Q: The target is the ABM domain-containing protein, possibly one domain of a longer chain. Its sequence is: MILEVAVLDVIAGRTPQFEINFNMAKKLISSIEGFADLQLQRCLEQPNRYILLVNWDTLESHTTGFRQSAVYQEWKKLLHEFYNPFPVVQHYELINEA
The binder is an antibody Fv, with residues numbered sequentially along each chain. The starting reference is: VH: EVQLVESGGGLVQPGGSLRLSCSASGFTFKRRAMHWVRQVPGKGLVWISFTSAGDYADAYADSVRGRFIISRDNAKNTLYLEMNNLRGEDTAVYYCARSATLSSDWGQGTLVTVSS VL: DIQLTQSPDSLAVSLGERATINCKSSQSLSNDNGNYLLLNWYQQRPGQPPRLLIHWNSKRASGVPDRFSGSGFGTDFTLTITSLQAEDVAIYYCQQYNFAKYTFGQGTKLEIK

In silico complex, binder last:
Amino acid sequence: MILEVAVLDVIAGRTPQFEINFNMAKKLISSIEGFADLQLQRCLEQPNRYILLVNWDTLESHTTGFRQSAVYQEWKKLLHEFYNPFPVVQHYELINEA
Amino acid sequence: EVQLVESGGGLVQPGGSLRLSCSASGFTFKRRAMHWVRQVPGKGLVWISFTSAGDYADAYADSVRGRFIISRDNAKNTLYLEMNNLRGEDTAVYYCARSATLSSDWGQGTLVTVSS
Amino acid sequence: DIQLTQSPDSLAVSLGERATINCKSSQSLSNDNGNYLLLNWYQQRPGQPPRLLIHWNSKRASGVPDRFSGSGFGTDFTLTITSLQAEDVAIYYCQQYNFAKYTFGQGTKLEIK
């Protein structure tokens, strides 16, 4: 299980539409082989900032299965207009939990 | 160990309905996409339906769209297929399968016979 | 919708020889960058559920012997079995997934000559 993490900075005034579009987008990403779950959380200190957390079976499920799919093009159409700047996406493995 | 056990198959008349169940164990069910695939005895595999991890999205083969409904109960680790308006061509062994990034896991199947 | 057509429908091959099974898709299975990957191969031995052999065109599933290999690009894909063994008697299926829709080829029956 690999965790994808992206901090999303949404253009001011666009957050209500972003959240509506995200509800559609989650159906797209969830159709990808190896998708496990996701969370979208909003930053309390910066109201236009979110964190996207996606669990994948493998790194390649995200970087190949999703990112190189036709589904990813539809994801971009729904969400990419809202970002400023575009997010840095990183992947994490579980080392410890309590 | 991953186990998938289908149930609910049987004999039904054309136009009738059945509900198939698939009981899952040995993995985190809610984090796996699940499928129904059927096979007429002596014939090839035919994909029927998919439901995503977390129950966010469903898809259907054109041959069953509007007649079959896939669903899942993540609290009970159970996958369902509601089959309505059944036809002779729906006679098959129905398998449940989990989405395979690293391996495939299939049940043993349940036979549905649609006969007048 | 994407259709997969396998050839041949059946073949007979002597033990220790090579078997080649082809799968042709009605649409490219590559992404916009010309890359590959949304094609799998399954084996179904008599009386058993299907078993994944090859994932993402060329990656062998866990426990699959290295005499099985997959290759291909765009619309044309191949499963190759070298050093054929008696346990390889089965029906072989290619399978694709795109937009959460899955399609199997019609199957290829492999027999010992």
């Amino acid at each position: 299980m690999i965790l994808e993490v992206a901090v999303l900075d949404v253009i001011a005034g666009r957050t209500p539409q972003f959240e509506i579009n995200f509800n559609m987008a989650k159906k797209l990403i969830s159709s990808i082989e190896g998708f496990a779950d996701l969370q979208l959380q909003r930053c309390l200190e910066q109201p236009n900032r979110y964190i996207l957390l996606v669990n994948w079976d493998t790194l390649e499920s995200h970087t190949t299965g999703f990112r190189q799919s036709a589904v990813y093009q539809e994801w971009k159409k729904l969400l990419h207009e809202f970002y400023n700047p575009f997010p840095v996406v990183q992947h994490y493995e579980l080392i410890n939990e309590a | 160990e991953v186990q998938l056990v289908e149930s609910g198959g049987g004999l039904v008349q054309p136009g009738g309905s059945l509900r198939l169940s698939c009981s899952a164990s040995g993995f985190t069910f809610k984090r796996r996409a699940m499928h129904w695939v059927r096979q007429v005895p002596g014939k090839g595999l035919v994909w029927i339906s998919f439901t995503s991890a977390g129950d966010y999205a469903d898809a259907y083969a054109d041959s069953v769209r509007g007649r079959f409904i896939i669903s899942r109960d993540n609290a009970k680790n159970t996958l369902y297929l509601e089959m309505n308006n059944l036809r002779g061509e729906d006679t098959a062994v129905y398998y449940c399968a989990r989405s395979a990034t690293l391996s495939s896991d299939w049940g043993q199947g349940t036979l549905v016979t649609v006969s007048s | 919708d994407i259709q997969l057509t396998q050839s041949p429908d059946s073949l007979a091959v002597s033990l220790g020889e090579r078997a080649t099974i082809n799968c042709k898709s009605s649409q490219s299975l590559s992404n916009d960058n010309g890359n590959y990957l949304l094609l799998n191969w399954y084996q179904q031995r008599p009386g058993q559920p299907p078993r994944l052999l090859i994932h993402w065109n060329s990656k062998r599933a866990s426990g699959v012997p290295d005499r099985f290999s997959g290759s291909g690009f765009g619309t044309d894909f191949t499963l190759t079995i070298t050093s054929l063994q008696a346990e390889d008697v089965a029906i072989y299926y290619c399978q694709q997934y795109n937009f959460a829709k899955y399609t199997f080829g019609q199957g290829t029956k492999l027999e010992i000559k």

A: Every structure here is modelled, and every effect on binding is a computed prediction rather than a laboratory measurement.

Q: The first candidate pairs two swaps in CDR-L1, VL N31M and VL N35T. What do the old residues touch?

A: VL N31 makes a side-chain hydrogen bond to the backbone of target Q68, on a helix. VL N35 only grazes Q68. The calculation sees essentially no change in binding, so the reference stays as it is. M31 gives up the hydrogen bond and has only slight contact with target A70. T35 settles against target Q68 and S69 and hydrogen-bonds to Q73. The likely reading is that the polar contact gained at one position offsets the one lost at the other.

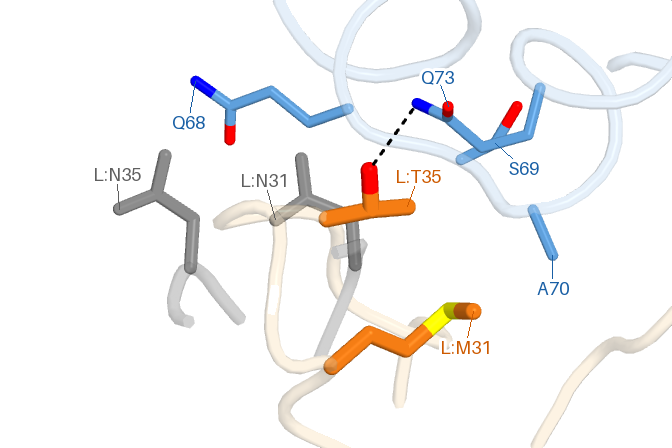
VL N31M and N35T near target Q68, S69, A70 and Q73, with the old side chains in gray, the new ones in orange, the target's residues in blue, and the old binder laid onto the new pose. Only one of the repeated predictions is pictured each time, with dashes for its possible hydrogen bonds; a bond that most other predictions lack is treated as absent in the text.

Q: Next come VH R32V in CDR-H1 and VL D32S in CDR-L1. What is at stake?

A: VH R32 forms a salt bridge with target D57, in a loop. VL D32 has no steady contact with the target. The predicted effect is neutral, and the reference is kept. V32 has no lasting contact, so the salt bridge is gone, and S32 touches nothing either. Perhaps this charge pair, exposed at the interface, adds little net binding, though the two swaps are not tested apart.

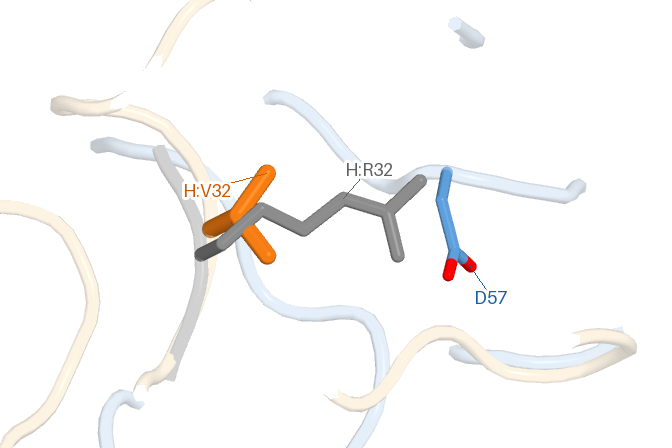
VH R32V near target D57.

Q: What about VH R31L in CDR-H1 together with VL Y102E in CDR-L3?

A: VH R31 rests against target A36 and forms a salt bridge with D37, both on a strand. VL Y102 lightly touches target E33. This candidate is predicted to bind far more weakly, and the reference stands. The model does not settle on a reliable arrangement of the two proteins, so no new contacts can be read from it. One probable factor is that leucine, having no charge, cannot pair with D37. The share owed to Y102E is unknown.

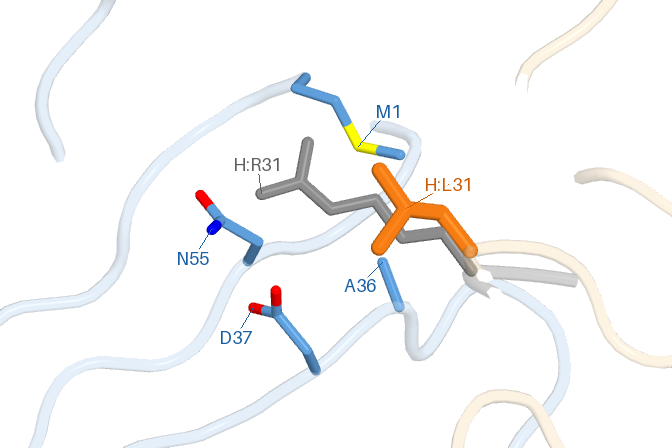
VH R31L near target M1, A36, D37 and N55.

Q: Another candidate joins VH A53L in CDR-H2 to VL Y102N in CDR-L3. What does the small alanine do?

A: VH A53 sits snugly against target F35 and A36, while VL Y102 again only brushes E33. The calculation strongly disfavors the pair, and neither swap is carried forward. Here too the predicted complex is too uncertain to describe new contacts. Leucine may be too bulky for a place where alanine already lies close to the target, but Y102N could also contribute.

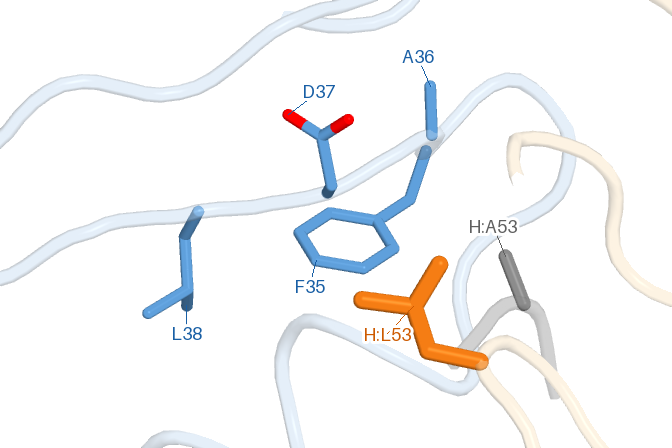
VH A53L near target F35, A36, D37 and L38.

Q: Now two VH swaps: R31A in CDR-H1 and Y56Q in CDR-H2. What do those side chains provide?

A: R31 supplies the salt bridge with target D37 and the contact with A36. Y56 lies across target K26, S30 and F35, linking the helix to the neighboring loop. Together the swaps are predicted to weaken binding severely, so the reference is unchanged. No dependable pose emerges for the altered pair. Losing a positive charge and an aromatic ring at once plausibly removes two kinds of support, but the result cannot be divided between them.

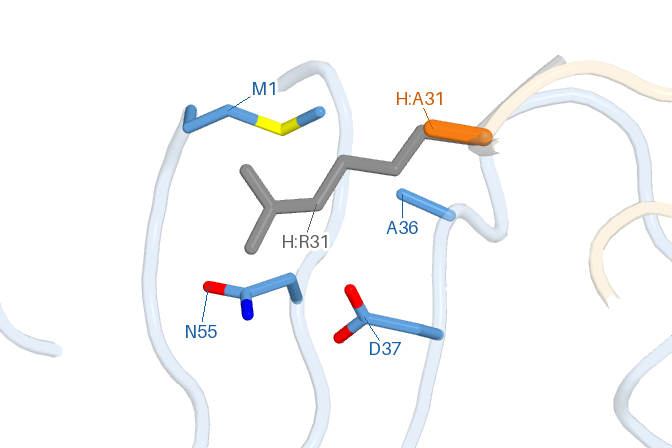
VH R31A near target M1, A36, D37 and N55.

Q: Consider VH R32P in CDR-H1 with VH T101I in CDR-H3. Both old residues face D57, don't they?

A: Yes. R32 forms a salt bridge with target D57, and T101 both hydrogen-bonds to it and packs against it. The predicted effect is strongly negative, and the reference remains in place. The modelled arrangement is not trustworthy enough to name replacement contacts. Neither new side chain can form a salt bridge or a hydrogen bond, which probably leaves D57 poorly matched. Which swap matters more is not resolved.

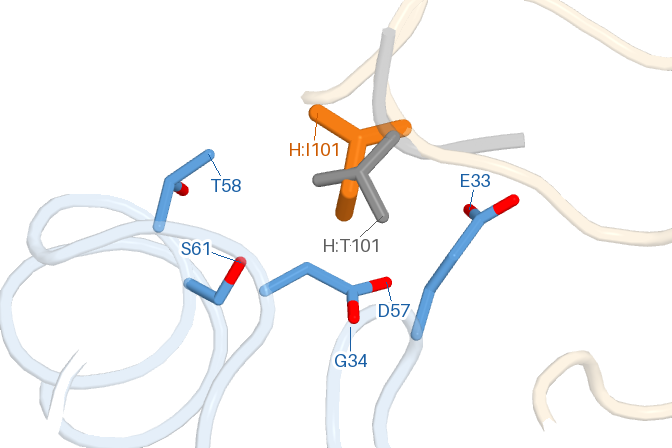
VH T101I near target E33, G34, D57, T58 and S61.

Q: Two CDR-L3 swaps follow, VL Y97F and VL F99I. What do the aromatic residues touch?

A: Y97 packs against target E33, and F99 covers A70 and V71 on a helix. This candidate is predicted to bind more weakly, so both swaps are dropped. F97 still packs against E33, but I99 keeps only A70 and loses V71. Elsewhere, VH R32 gains packing on target D57. The smaller, non-aromatic isoleucine may cover the helix less well, although the loss of tyrosine's hydroxyl at position 97 could also count.

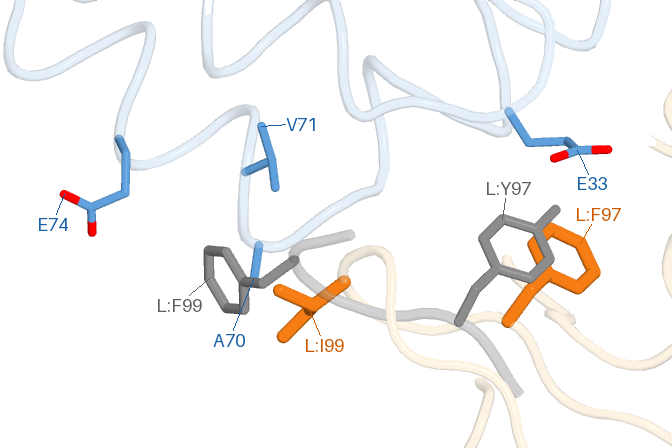
VL F99I and Y97F near target E33, A70, V71 and E74.

Q: What if VL Y97F is instead paired with VH F50W in CDR-H2?

A: VH F50 packs against target S31, and VL Y97 against E33. The calculation disfavors this candidate too, and the reference holds. W50 still packs against S31, while F97 now barely reaches E33. The weaker contact at E33 may be part of the cost. The contacts do not show whether the larger tryptophan does any harm.

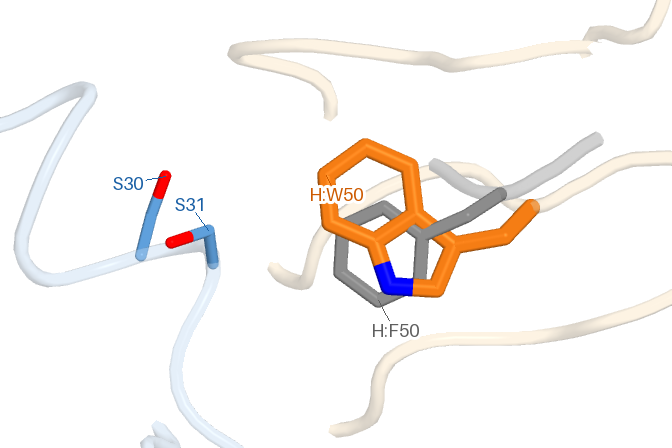
VH F50W near target S30 and S31.

Q: Next are VH A100L in CDR-H3 and VL A100F in CDR-L3, two alanines replaced by larger nonpolar residues. What do the alanines do?

A: VH A100 makes a hydrogen bond to target E33 through its own backbone. VL A100 packs against target S31. The pair is predicted to strengthen binding and becomes the new reference. VH L100 keeps the backbone hydrogen bond, and VL F100 reaches L28 as well as S31. Around E33, VH H35 gains a hydrogen bond, and VH T101 and L102 gain packing; T101 gives up its hydrogen bond to D57. The larger nonpolar surface of F100 beside L28 is a likely benefit, but the gain belongs to the pair.

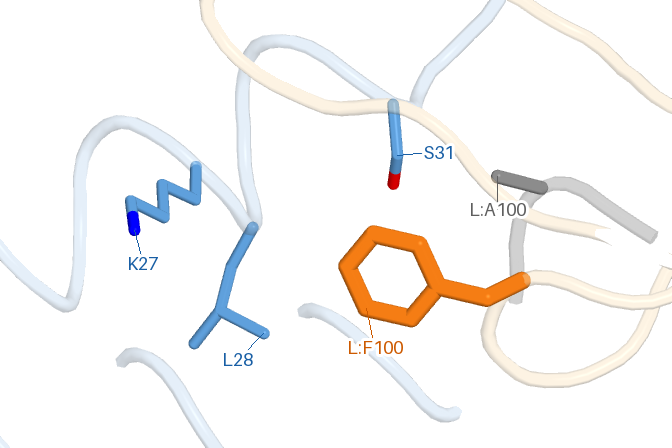
VL A100F near target K27, L28 and S31.

Q: With both of those in the reference, what happens with VH H35K in CDR-H1 and VL N31Y in CDR-L1?

A: In this reference, VH H35 hydrogen-bonds to target E33, and VL N31 barely meets Q73. The candidate is predicted to bind more weakly and is not kept. That is despite K35 forming a salt bridge with E33 and packing on it, and Y31 packing on S69, A70 and Q73. VL F99 also gains A70, but VH A53 loses F35 and VL W56 loses S61. The new local contacts may come at the expense of the fit elsewhere; the contacts alone do not settle it.

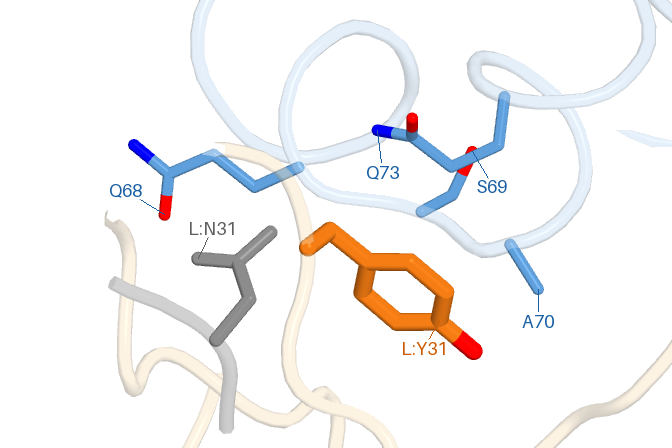
VL N31Y near target Q68, S69, A70 and Q73.

Q: How about VL N31S in CDR-L1 with VL F100L in CDR-L3?

A: N31 has only that slight touch on target Q73, while F100 packs against L28 and S31. The predicted effect is negative and large, so the reference keeps both old residues. S31 of VL has no steady contact, and L100 holds target S31 but loses L28. Leucine's smaller, non-aromatic side chain probably covers this patch less fully. N31S changes few contacts, but its share is not isolated.

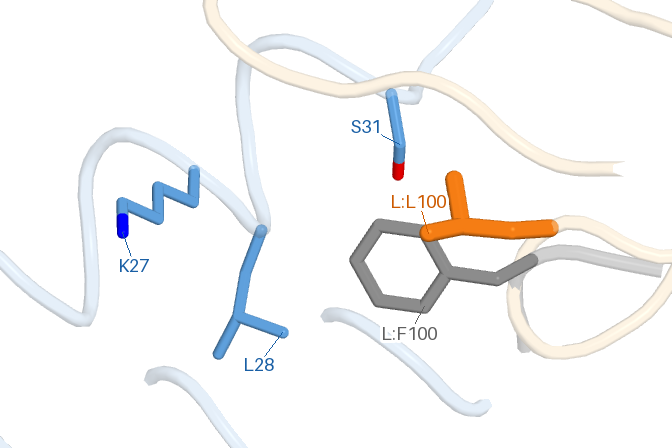
VL F100L near target K27, L28 and S31.

Q: Then VH Y56F in CDR-H2 and VL N35F in CDR-L1. Is the tyrosine's hydroxyl important?

A: Y56 packs against target S30 and F35 in the current reference, and N35 skims Q68. This candidate is disfavored by the calculation and set aside. F56 keeps the same two packing contacts, and F35 of VL gains packing on target Q68. The contacts therefore do not explain the loss. Losing the polar hydroxyl is one possible factor, but N35F changes at the same time.

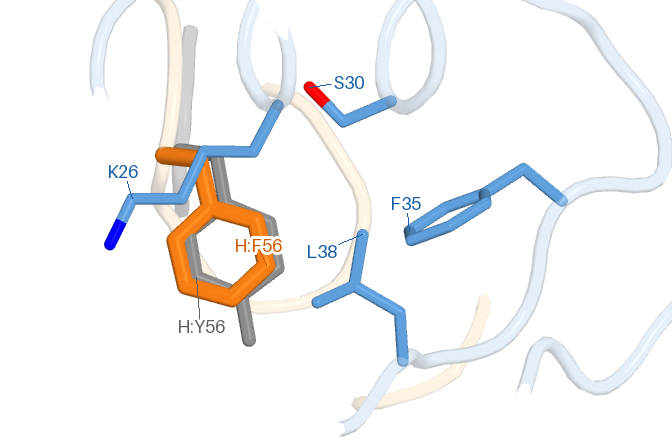
VH Y56F near target K26, S30, F35 and L38.

Q: Two more VH swaps: R31F in CDR-H1 and T101R in CDR-H3. What would they replace?

A: R31 packs on target A36 and pairs with D37. T101 packs on E33 and hydrogen-bonds to it through both backbone and side chain. Binding is predicted to weaken greatly, and the reference does not move. F31 packs on M1, A36 and D37, so it gains contact but loses the salt bridge. R101 keeps the backbone hydrogen bond and the packing, but not the side-chain hydrogen bond. VL Y97 also loses V71. Packing by an uncharged ring probably cannot replace the charge pairing with D37, though T101R may share the blame.

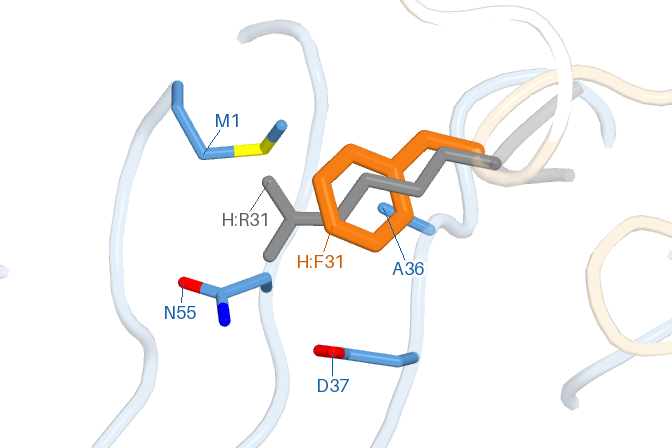
VH R31F near target M1, A36, D37 and N55.

Q: And VH Y56D in CDR-H2 with VH T101S in CDR-H3?

A: Y56 provides the packing on target S30 and F35, and T101 the packing and paired hydrogen bonds at E33. The candidate is predicted to bind more weakly, leaving the reference as before. D56 has only faint contact with K26, K27 and S30. S101 keeps its packing and backbone hydrogen bond but loses the side-chain one. VL N31 gains side-chain hydrogen bonds to both the backbone and side chain of Q68, evidently without making up the difference. Aspartate is probably too small to replace tyrosine's broad contact, even with lysines nearby.

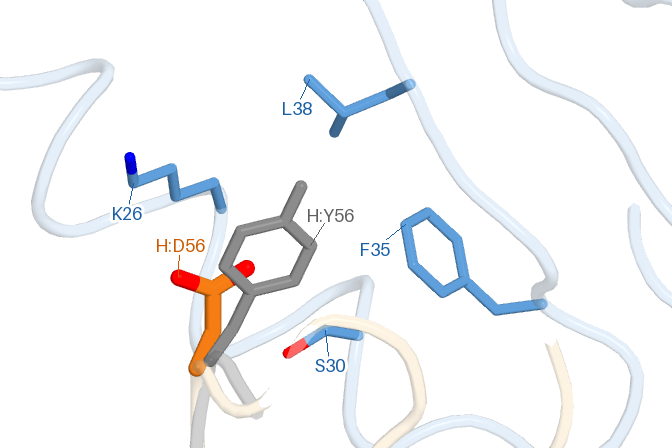
VH Y56D near target K26, S30, F35 and L38.

Q: What do VL L38F in CDR-L1 and VL Y97R in CDR-L3 change?

A: L38 packs on target G65. Y97 now hydrogen-bonds to S31 and packs on V71. Together the swaps are favored by the calculation, and both enter the reference. F38 packs on Q68 and S69. R97 packs on S31 and makes side-chain hydrogen bonds to both its backbone and its side chain. VH R31 gains M1, while VL W56 loses S61. Arginine's polar, charged group suits the hydrogen bonding at S31, a likely contribution, but the pair shares the credit.

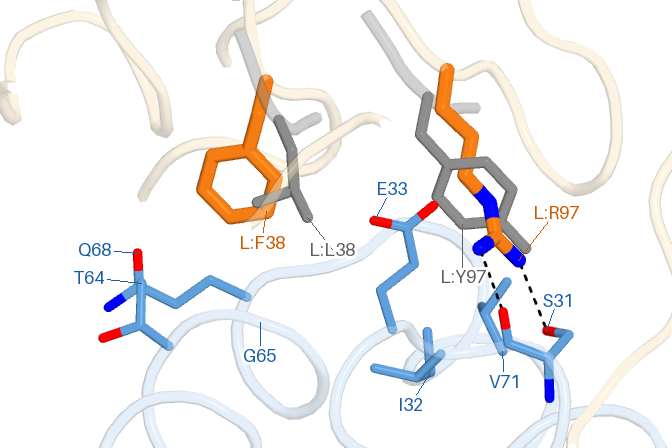
VL Y97R and L38F near target S31, I32, E33, T64, G65, Q68 and V71.

Q: From that reference, what about VH R31I in CDR-H1 and VH L102I in CDR-H3?

A: R31 packs on target M1 and A36 and pairs with D37; L102 packs on E33. The candidate is predicted to weaken binding, so the reference is retained. I31 keeps only A36, and I102 still packs on E33. VH A53 gains a backbone-to-backbone hydrogen bond with S30 but loses A36, VH Y56 gains K27, and VL W56 regains S61. The lost charge pairing with D37 is the likeliest cost, though L102I is not tested separately.

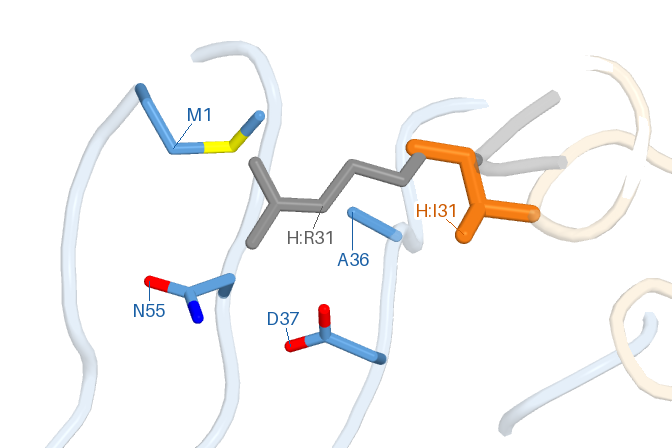
VH R31I near target M1, A36, D37 and N55.

Q: Which design is best overall, and what does it contain?

A: It is the reference carrying VH A100L with VL A100F, L38F and Y97R. It is predicted to bind far more tightly than the starting design. Its sequences are: VH: EVQLVESGGGLVQPGGSLRLSCSASGFTFKRRAMHWVRQVPGKGLVWISFTSAGDYADAYADSVRGRFIISRDNAKNTLYLEMNNLRGEDTAVYYCARSLTLSSDWGQGTLVTVSS VL: DIQLTQSPDSLAVSLGERATINCKSSQSLSNDNGNYLFLNWYQQRPGQPPRLLIHWNSKRASGVPDRFSGSGFGTDFTLTITSLQAEDVAIYYCQQRNFFKYTFGQGTKLEIK

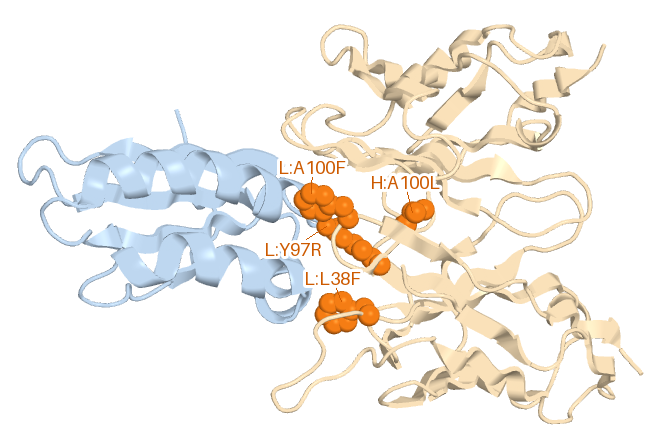
The whole final complex, with the target in pale blue, the binder in pale orange, and the side chains that differ from the start as orange spheres.

Q: So what does this target want from a binder?

A: The predictions favor a positive charge at VH 31, facing target D37. Leucine, alanine, phenylalanine and isoleucine all do worse there, each alongside another swap. VH R32 pairs with D57 but looks less essential: valine is tolerated in one pair, while proline appears in a poor one.

Around E33, the predictions favor hydrogen bonding from CDR-H3. Keeping threonine at VH 101 is the safer choice, since isoleucine, arginine and serine all appear in weaker pairs. VH H35 is also worth keeping, because a lysine salt bridge there does not rescue its candidate.

Near K26, S30 and F35, tyrosine at VH 56 is favored over glutamine, phenylalanine or aspartate, with the role of its hydroxyl unproven. A small residue at VH 53 seems prudent beside F35 and A36.

On the light chain, an aromatic residue at VL 100 suits L28 and S31, and phenylalanine at VL 99 suits the helix around V71. Arginine at VL 97 offers hydrogen bonds to S31, and phenylalanine at VL 38 packs on Q68 and S69; those last two are supported only as a pair.

What to avoid is trading the charge at VH 31 for grease, adding bulk where the fit is already close, or counting new contacts as proof of tighter binding. Most swaps are tested in pairs, so these are leanings of the predictions, not settled rules.